Q: The target is the acyl-coenzyme A thioesterase THEM4 from an Armatimonadota bacterium: MRAEFTPSQLHVGYDGVVHGGIIAALIDDALANIWFVRGQEALTAKIEVRFREEVRPGERLLISAHPTGAKAGLMTGRAEVARADGSIVAEGSGFLTVKGLS

The starting antibody Fv, numbered sequentially along each chain, is: VH: EVQLVESGGGLVQPDGSLRLSCAVSGYSTDYYEVWNWIRQTPGKGLEWVASVFRSGSTFYNPSVKGRITISRDGSKNTFYLQMNSLRAEDTAVYYCAKLDILDMTIVLDVWGQGTLVTVSS VL: DIQLTQSPSSLSASVGDRVTITCRASKSDRFFGYEGLNWYQQKPGRAPKLLIYAASRLQSGVPSRFSGSGSGTDFTLTISSLQPEDFATYYCQQADDNSITFGQGTKVEIK

A: All structures and binding effects here are computed predictions, not measurements.

Q: The first trial is light D29→Q + F31→I. D29 forms a salt bridge with target K71, and F31 packs against target K71, T76, S93 and F95. What happens?

A: Predicted binding is much weaker. No reliable pose emerges, so the cause is unclear.

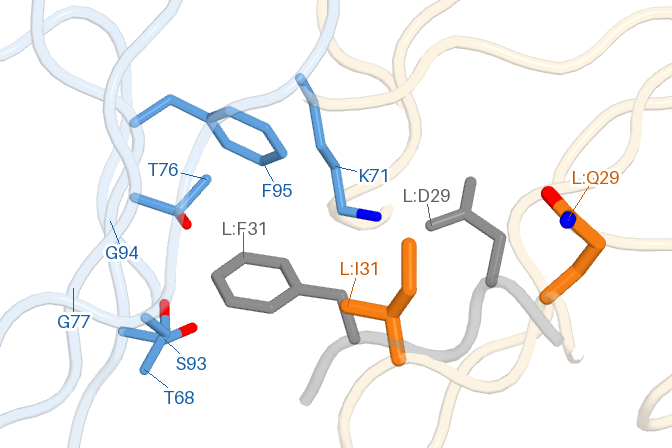
Light D29→Q + F31→I overlaid on the starting pose near target K71 and F95, with old side chains gray, new ones orange and the target blue. Throughout, dashed lines are the polar contacts of just the one model drawn; only those that persist from model to model count as bonds in the text.

Q: What about heavy Y32→I + V34→I + light Y34→G? Respectively, these rest on target A45, graze L74 and hydrogen-bond to E48.

A: Again predicted binding is far weaker, without a dependable pose. Removing two tyrosine rings may cost too much contact surface.

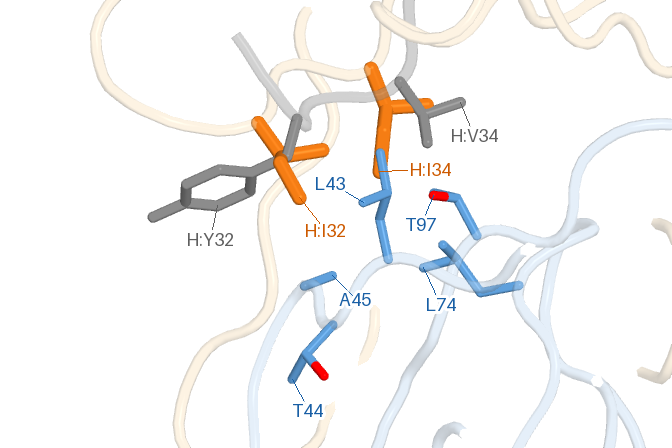
Heavy Y32→I + V34→I near target A45 and L74.

Q: Next is heavy L102→R + light F31→E. L102 brushes target K46, and F31 lies against K71 and the strands nearby.

A: Predicted binding is stronger, and this becomes the working design. Light E31 hydrogen-bonds to target T68 and still packs on K71, whose positive charge plausibly suits a carboxylate. Light F32 trades target E48 and R50 for T76. Heavy R102 only brushes K46, though either substitution could contribute.

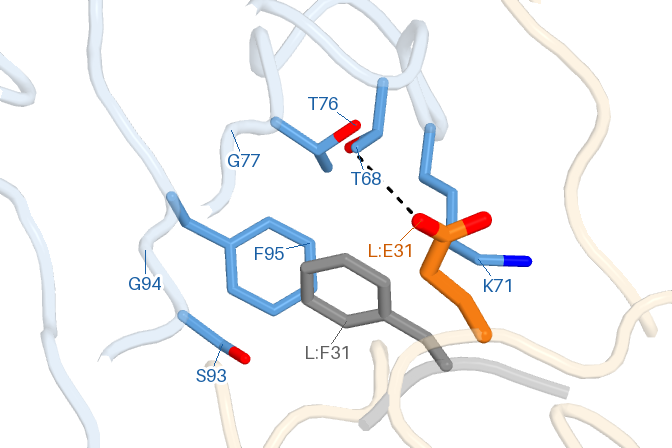
Light F31→E near target T68, K71 and F95.

Q: And heavy F59→H + T105→F + light I100→M? F59 covers target G73, L101 and S102, T105 grazes F95, and I100 contacts A72.

A: This gives much weaker predicted binding. Heavy H59 keeps only G73, heavy F105 finds no steady partner, and light M100 stays on A72. Poorer packing against the target's tail may contribute.

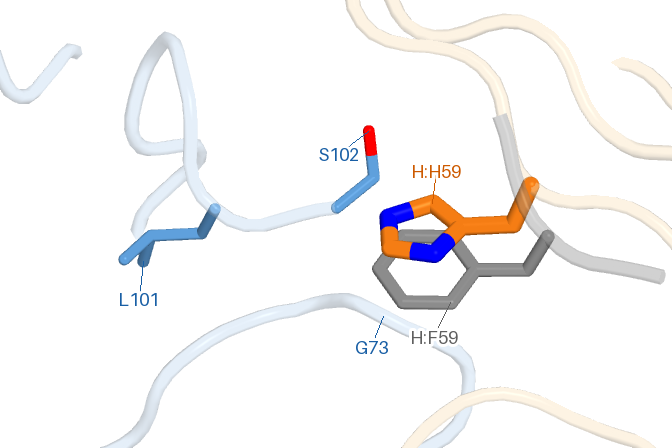
Heavy F59→H near target G73, L101 and S102.

Q: How does light Y34→H + D97→F + N98→R fare? Y34 bonds to target E48, D97 makes backbone hydrogen bonds with A72 and G73, and N98 skims those two.

A: Predicted binding ends up far weaker. F97 preserves the backbone bonds, but R98 loses steady contact and H34 hardly meets E48. Histidine may be too short to replace tyrosine's hydroxyl.

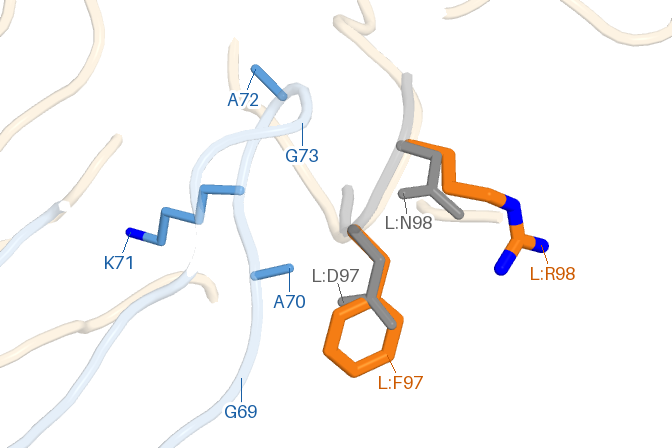
Light D97→F + N98→R near target A70, A72 and G73.

Q: Take heavy F59→V + M104→R + light D29→E. F59 covers the target's tail, M104 spans target K46, E48 and S93 through F95, and D29 pairs with K71.

A: Much weaker binding is predicted. Heavy R104 gains a salt bridge to target E48 but loses methionine's packing and approaches the like-charged R78, probably a poor trade. Heavy V59 only grazes G73. Light E29 keeps its salt bridge, while light E31 and Y34 lose their hydrogen bonds.

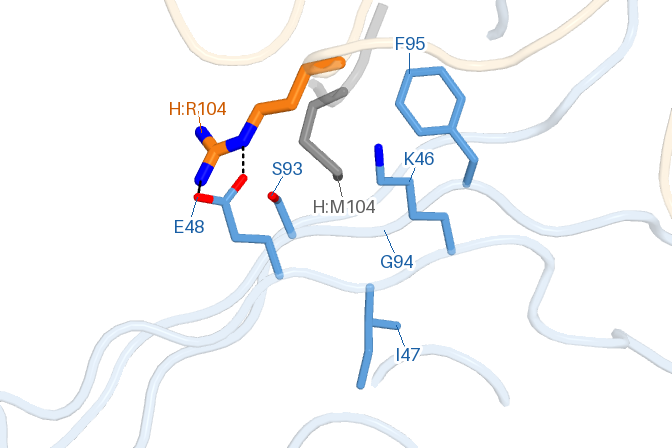
Heavy M104→R near target K46, E48 and F95.

Q: What of heavy T58→N + light D29→R + D96→R? T58 skims target L101 and S102, D29 pairs with K71, and D96 bonds backbone to backbone with A72.

A: Predicted binding is far weaker, and the pose is uncertain. Two new arginines near target K71 could repel it.

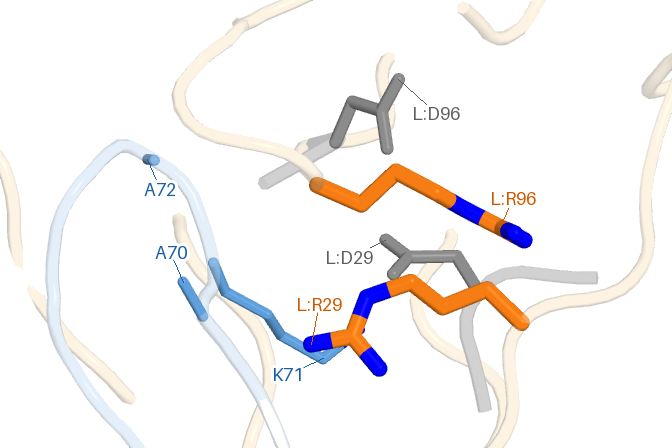
Light D29→R + D96→R overlaid on the earlier pose near target K71 and A72.

Q: Now heavy F53→I + I101→V. F53 packs against target G73, L74 and T97; I101 packs against K46, L74 and F95, with a backbone bond to K46.

A: The pair makes predicted binding much weaker, leaving no trustworthy pose. Both side chains shrink, perhaps uncovering hydrophobic L74.

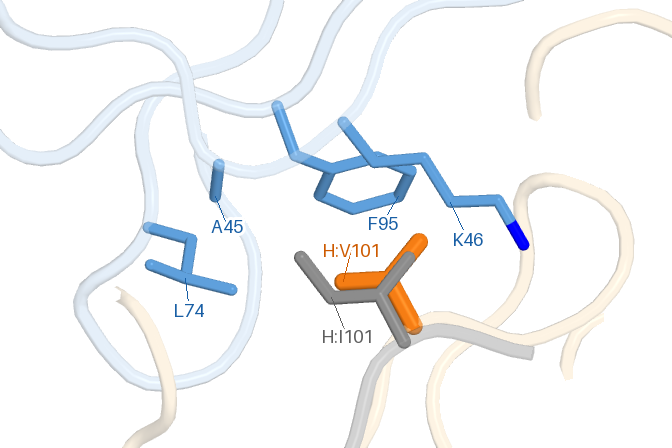
Heavy I101→V near target K46, L74 and F95.

Q: Consider heavy S55→N + S57→N + light D96→G. S55 grazes target T97 and K99, S57 bonds to the backbone of V98 and L101, and D96 to that of A72.

A: Stronger binding is predicted, making this the working design. Heavy N57 bonds to the target backbone at V98 and G100, which may suit its longer amide. Heavy N55 remains marginal, and light G96 keeps the A72 bond, which needs no side chain. The credit cannot be divided.

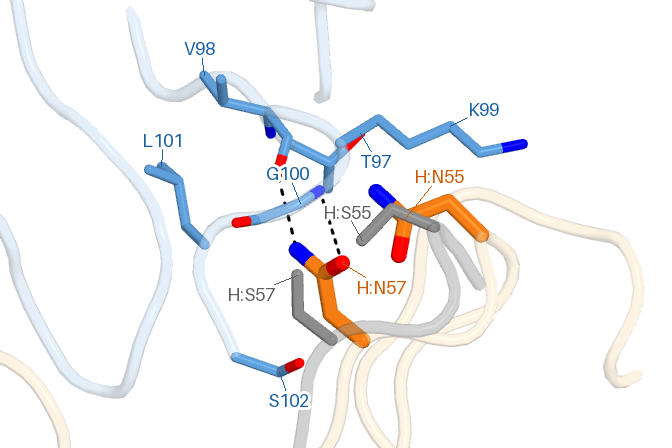
Heavy S55→N + S57→N near target V98, G100 and L101.

Q: What comes of light D29→L + E31→L + S99→G? These pair with target K71, bond to T68 and brush A72, respectively.

A: Predicted binding turns far weaker, with no convincing pose. Two leucines presumably fit poorly beside polar T68 and K71.

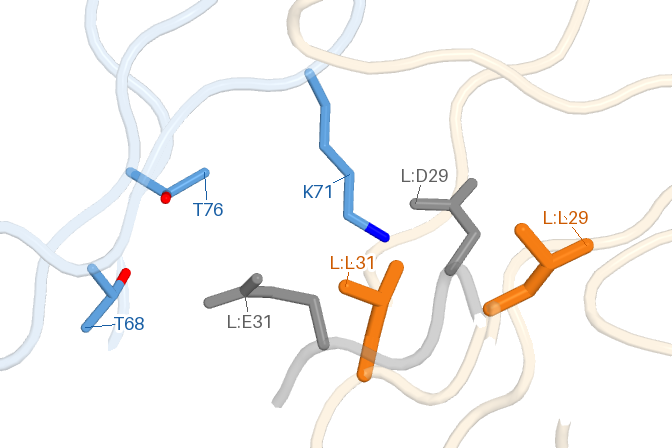
Light D29→L + E31→L overlaid on the earlier pose near target T68 and K71.

Q: And heavy Y32→K + I101→G + light Y34→H? Y32 rests on target L43 and A45, I101 on K46, L74 and F95, and Y34 bonds to E48.

A: Here too predicted binding is much weaker and the pose unresolved. Three contacts are disturbed together, and glycine likely leaves a hydrophobic gap.

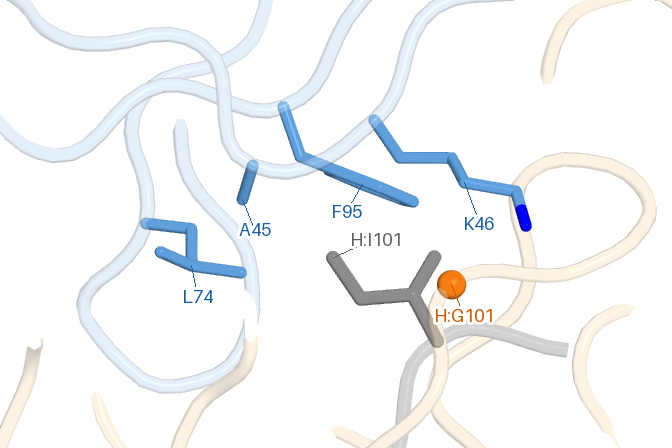
Heavy I101→G near target K46, L74 and F95.

Q: How about heavy I101→V + R102→E? I101 reaches target K46, L74 and F95, while R102 brushes K46.

A: Predicted binding is weaker. V101 holds K46 and F95 but misses L74, suggesting isoleucine's extra carbon matters. E102 has no steady contact and may share the blame.

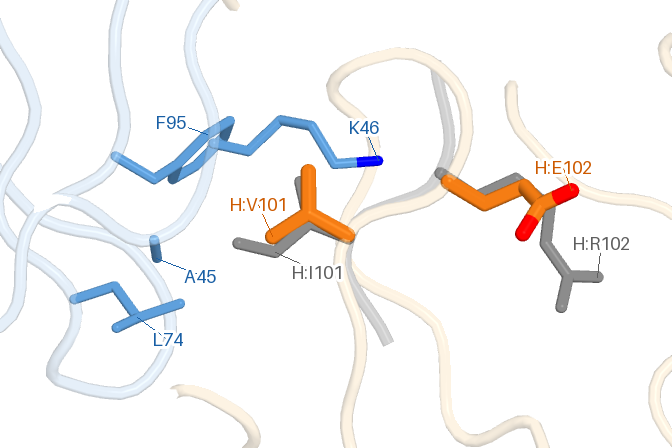
Heavy I101→V + R102→E near target K46, L74 and F95.

Q: Next, heavy T58→R + F59→L. T58 grazes target S102, and F59 packs on G73 and S102.

A: Predicted binding is essentially unchanged, so the working design stays. R58 still grazes S102, and L59 keeps S102 but loses G73. Leucine seems an adequate substitute for the ring here.

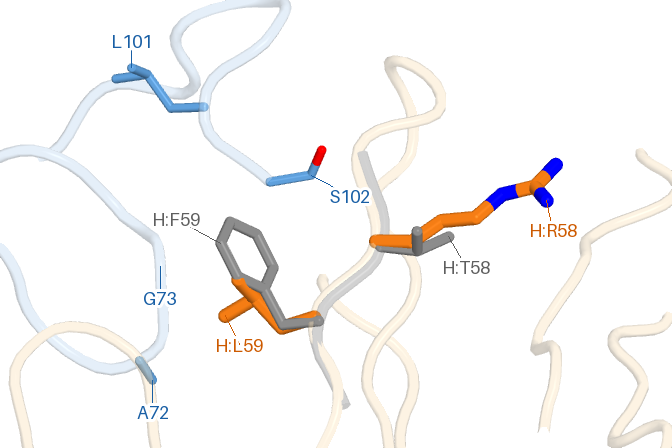
Heavy T58→R + F59→L near target G73 and S102.

Q: What does heavy Y32→R + L99→N + R102→H do? Y32 lies on target L43 and A45, L99 skims A72 and L74, and R102 skims K46.

A: It leaves predicted binding far weaker. R32 keeps L43 and bonds to the T44 backbone but loses A45, while H102 still skims K46. Heavy V34, N99 and I101 all lose touch with target L74, a plausible cost.

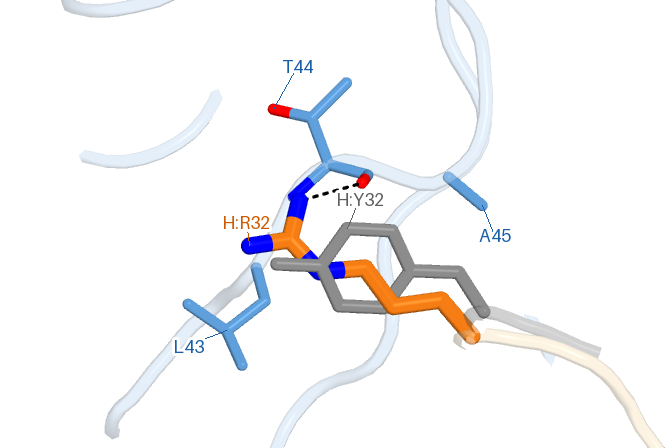
Heavy Y32→R near target L43, T44 and A45.

Q: And heavy R54→E + light Y34→F? R54 brushes target L43, and Y34 hydrogen-bonds to E48.

A: The prediction is much weaker binding. Light F34 packs on E48 but lacks the hydroxyl to bond with it, a likely factor. Heavy E54 makes no steady contact, and its reversed charge could also matter.

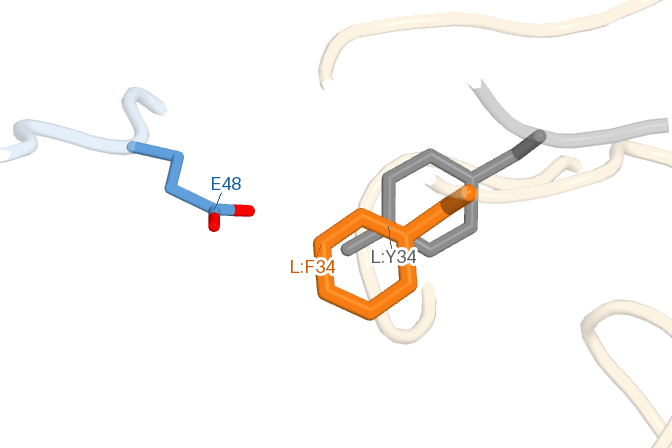
Light Y34→F beside target E48.

Q: What about heavy T29→S + light D29→S? T29 has no steady target contact, and D29 holds target K71 by a salt bridge and a backbone bond.

A: Predicted binding is stronger, and both substitutions join the working design. Light S29 merely grazes K71, so that salt bridge appears dispensable. Heavy S29 stays clear of the target, and light Y34 adds packing on E48. The contacts do not readily explain the gain.

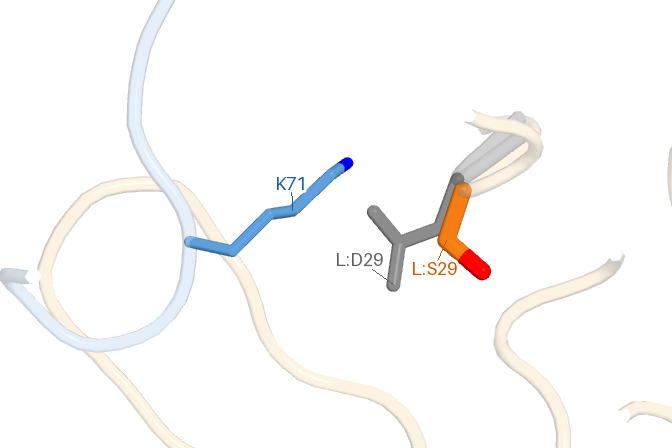
Light D29→S beside target K71.

Q: Which design is best overall?

A: That last one, with far stronger predicted binding than the start and a confidently modelled interface. It carries heavy T29→S + S55→N + S57→N + L102→R and light D29→S + F31→E + D96→G: VH: EVQLVESGGGLVQPDGSLRLSCAVSGYSSDYYEVWNWIRQTPGKGLEWVASVFRNGNTFYNPSVKGRITISRDGSKNTFYLQMNSLRAEDTAVYYCAKLDIRDMTIVLDVWGQGTLVTVSS VL: DIQLTQSPSSLSASVGDRVTITCRASKSSREFGYEGLNWYQQKPGRAPKLLIYAASRLQSGVPSRFSGSGSGTDFTLTISSLQPEDFATYYCQQAGDNSITFGQGTKVEIK

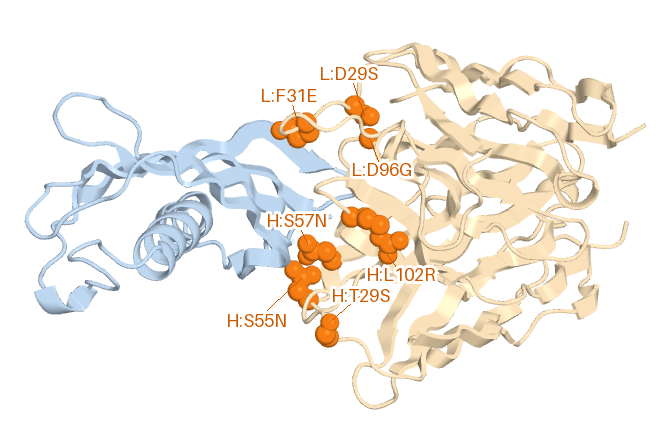
The final complex, with the target pale blue, the binder pale orange and changed side chains as orange spheres.

Q: What does this target want from a binder?

A: The predictions favor hydrophobic cover on its strands: heavy F53 and I101 around target L74, heavy M104, I106 and light F32 around F95, and heavy Y32 on A45. Around that, they favor well-placed polar groups: light Y34's hydroxyl for target E48, light E31 for T68, and heavy N57 for the tail's backbone, with phenylalanine or leucine at heavy 59. Light 96 and 97 hold target A72 and G73 through their backbones, and serine suffices at light 29.

They disfavor shrinking heavy I101, replacing light Y34, putting arginine at heavy 104, and placing arginines or leucines near target K71. Every trial combines substitutions, so each single-position preference is an inference.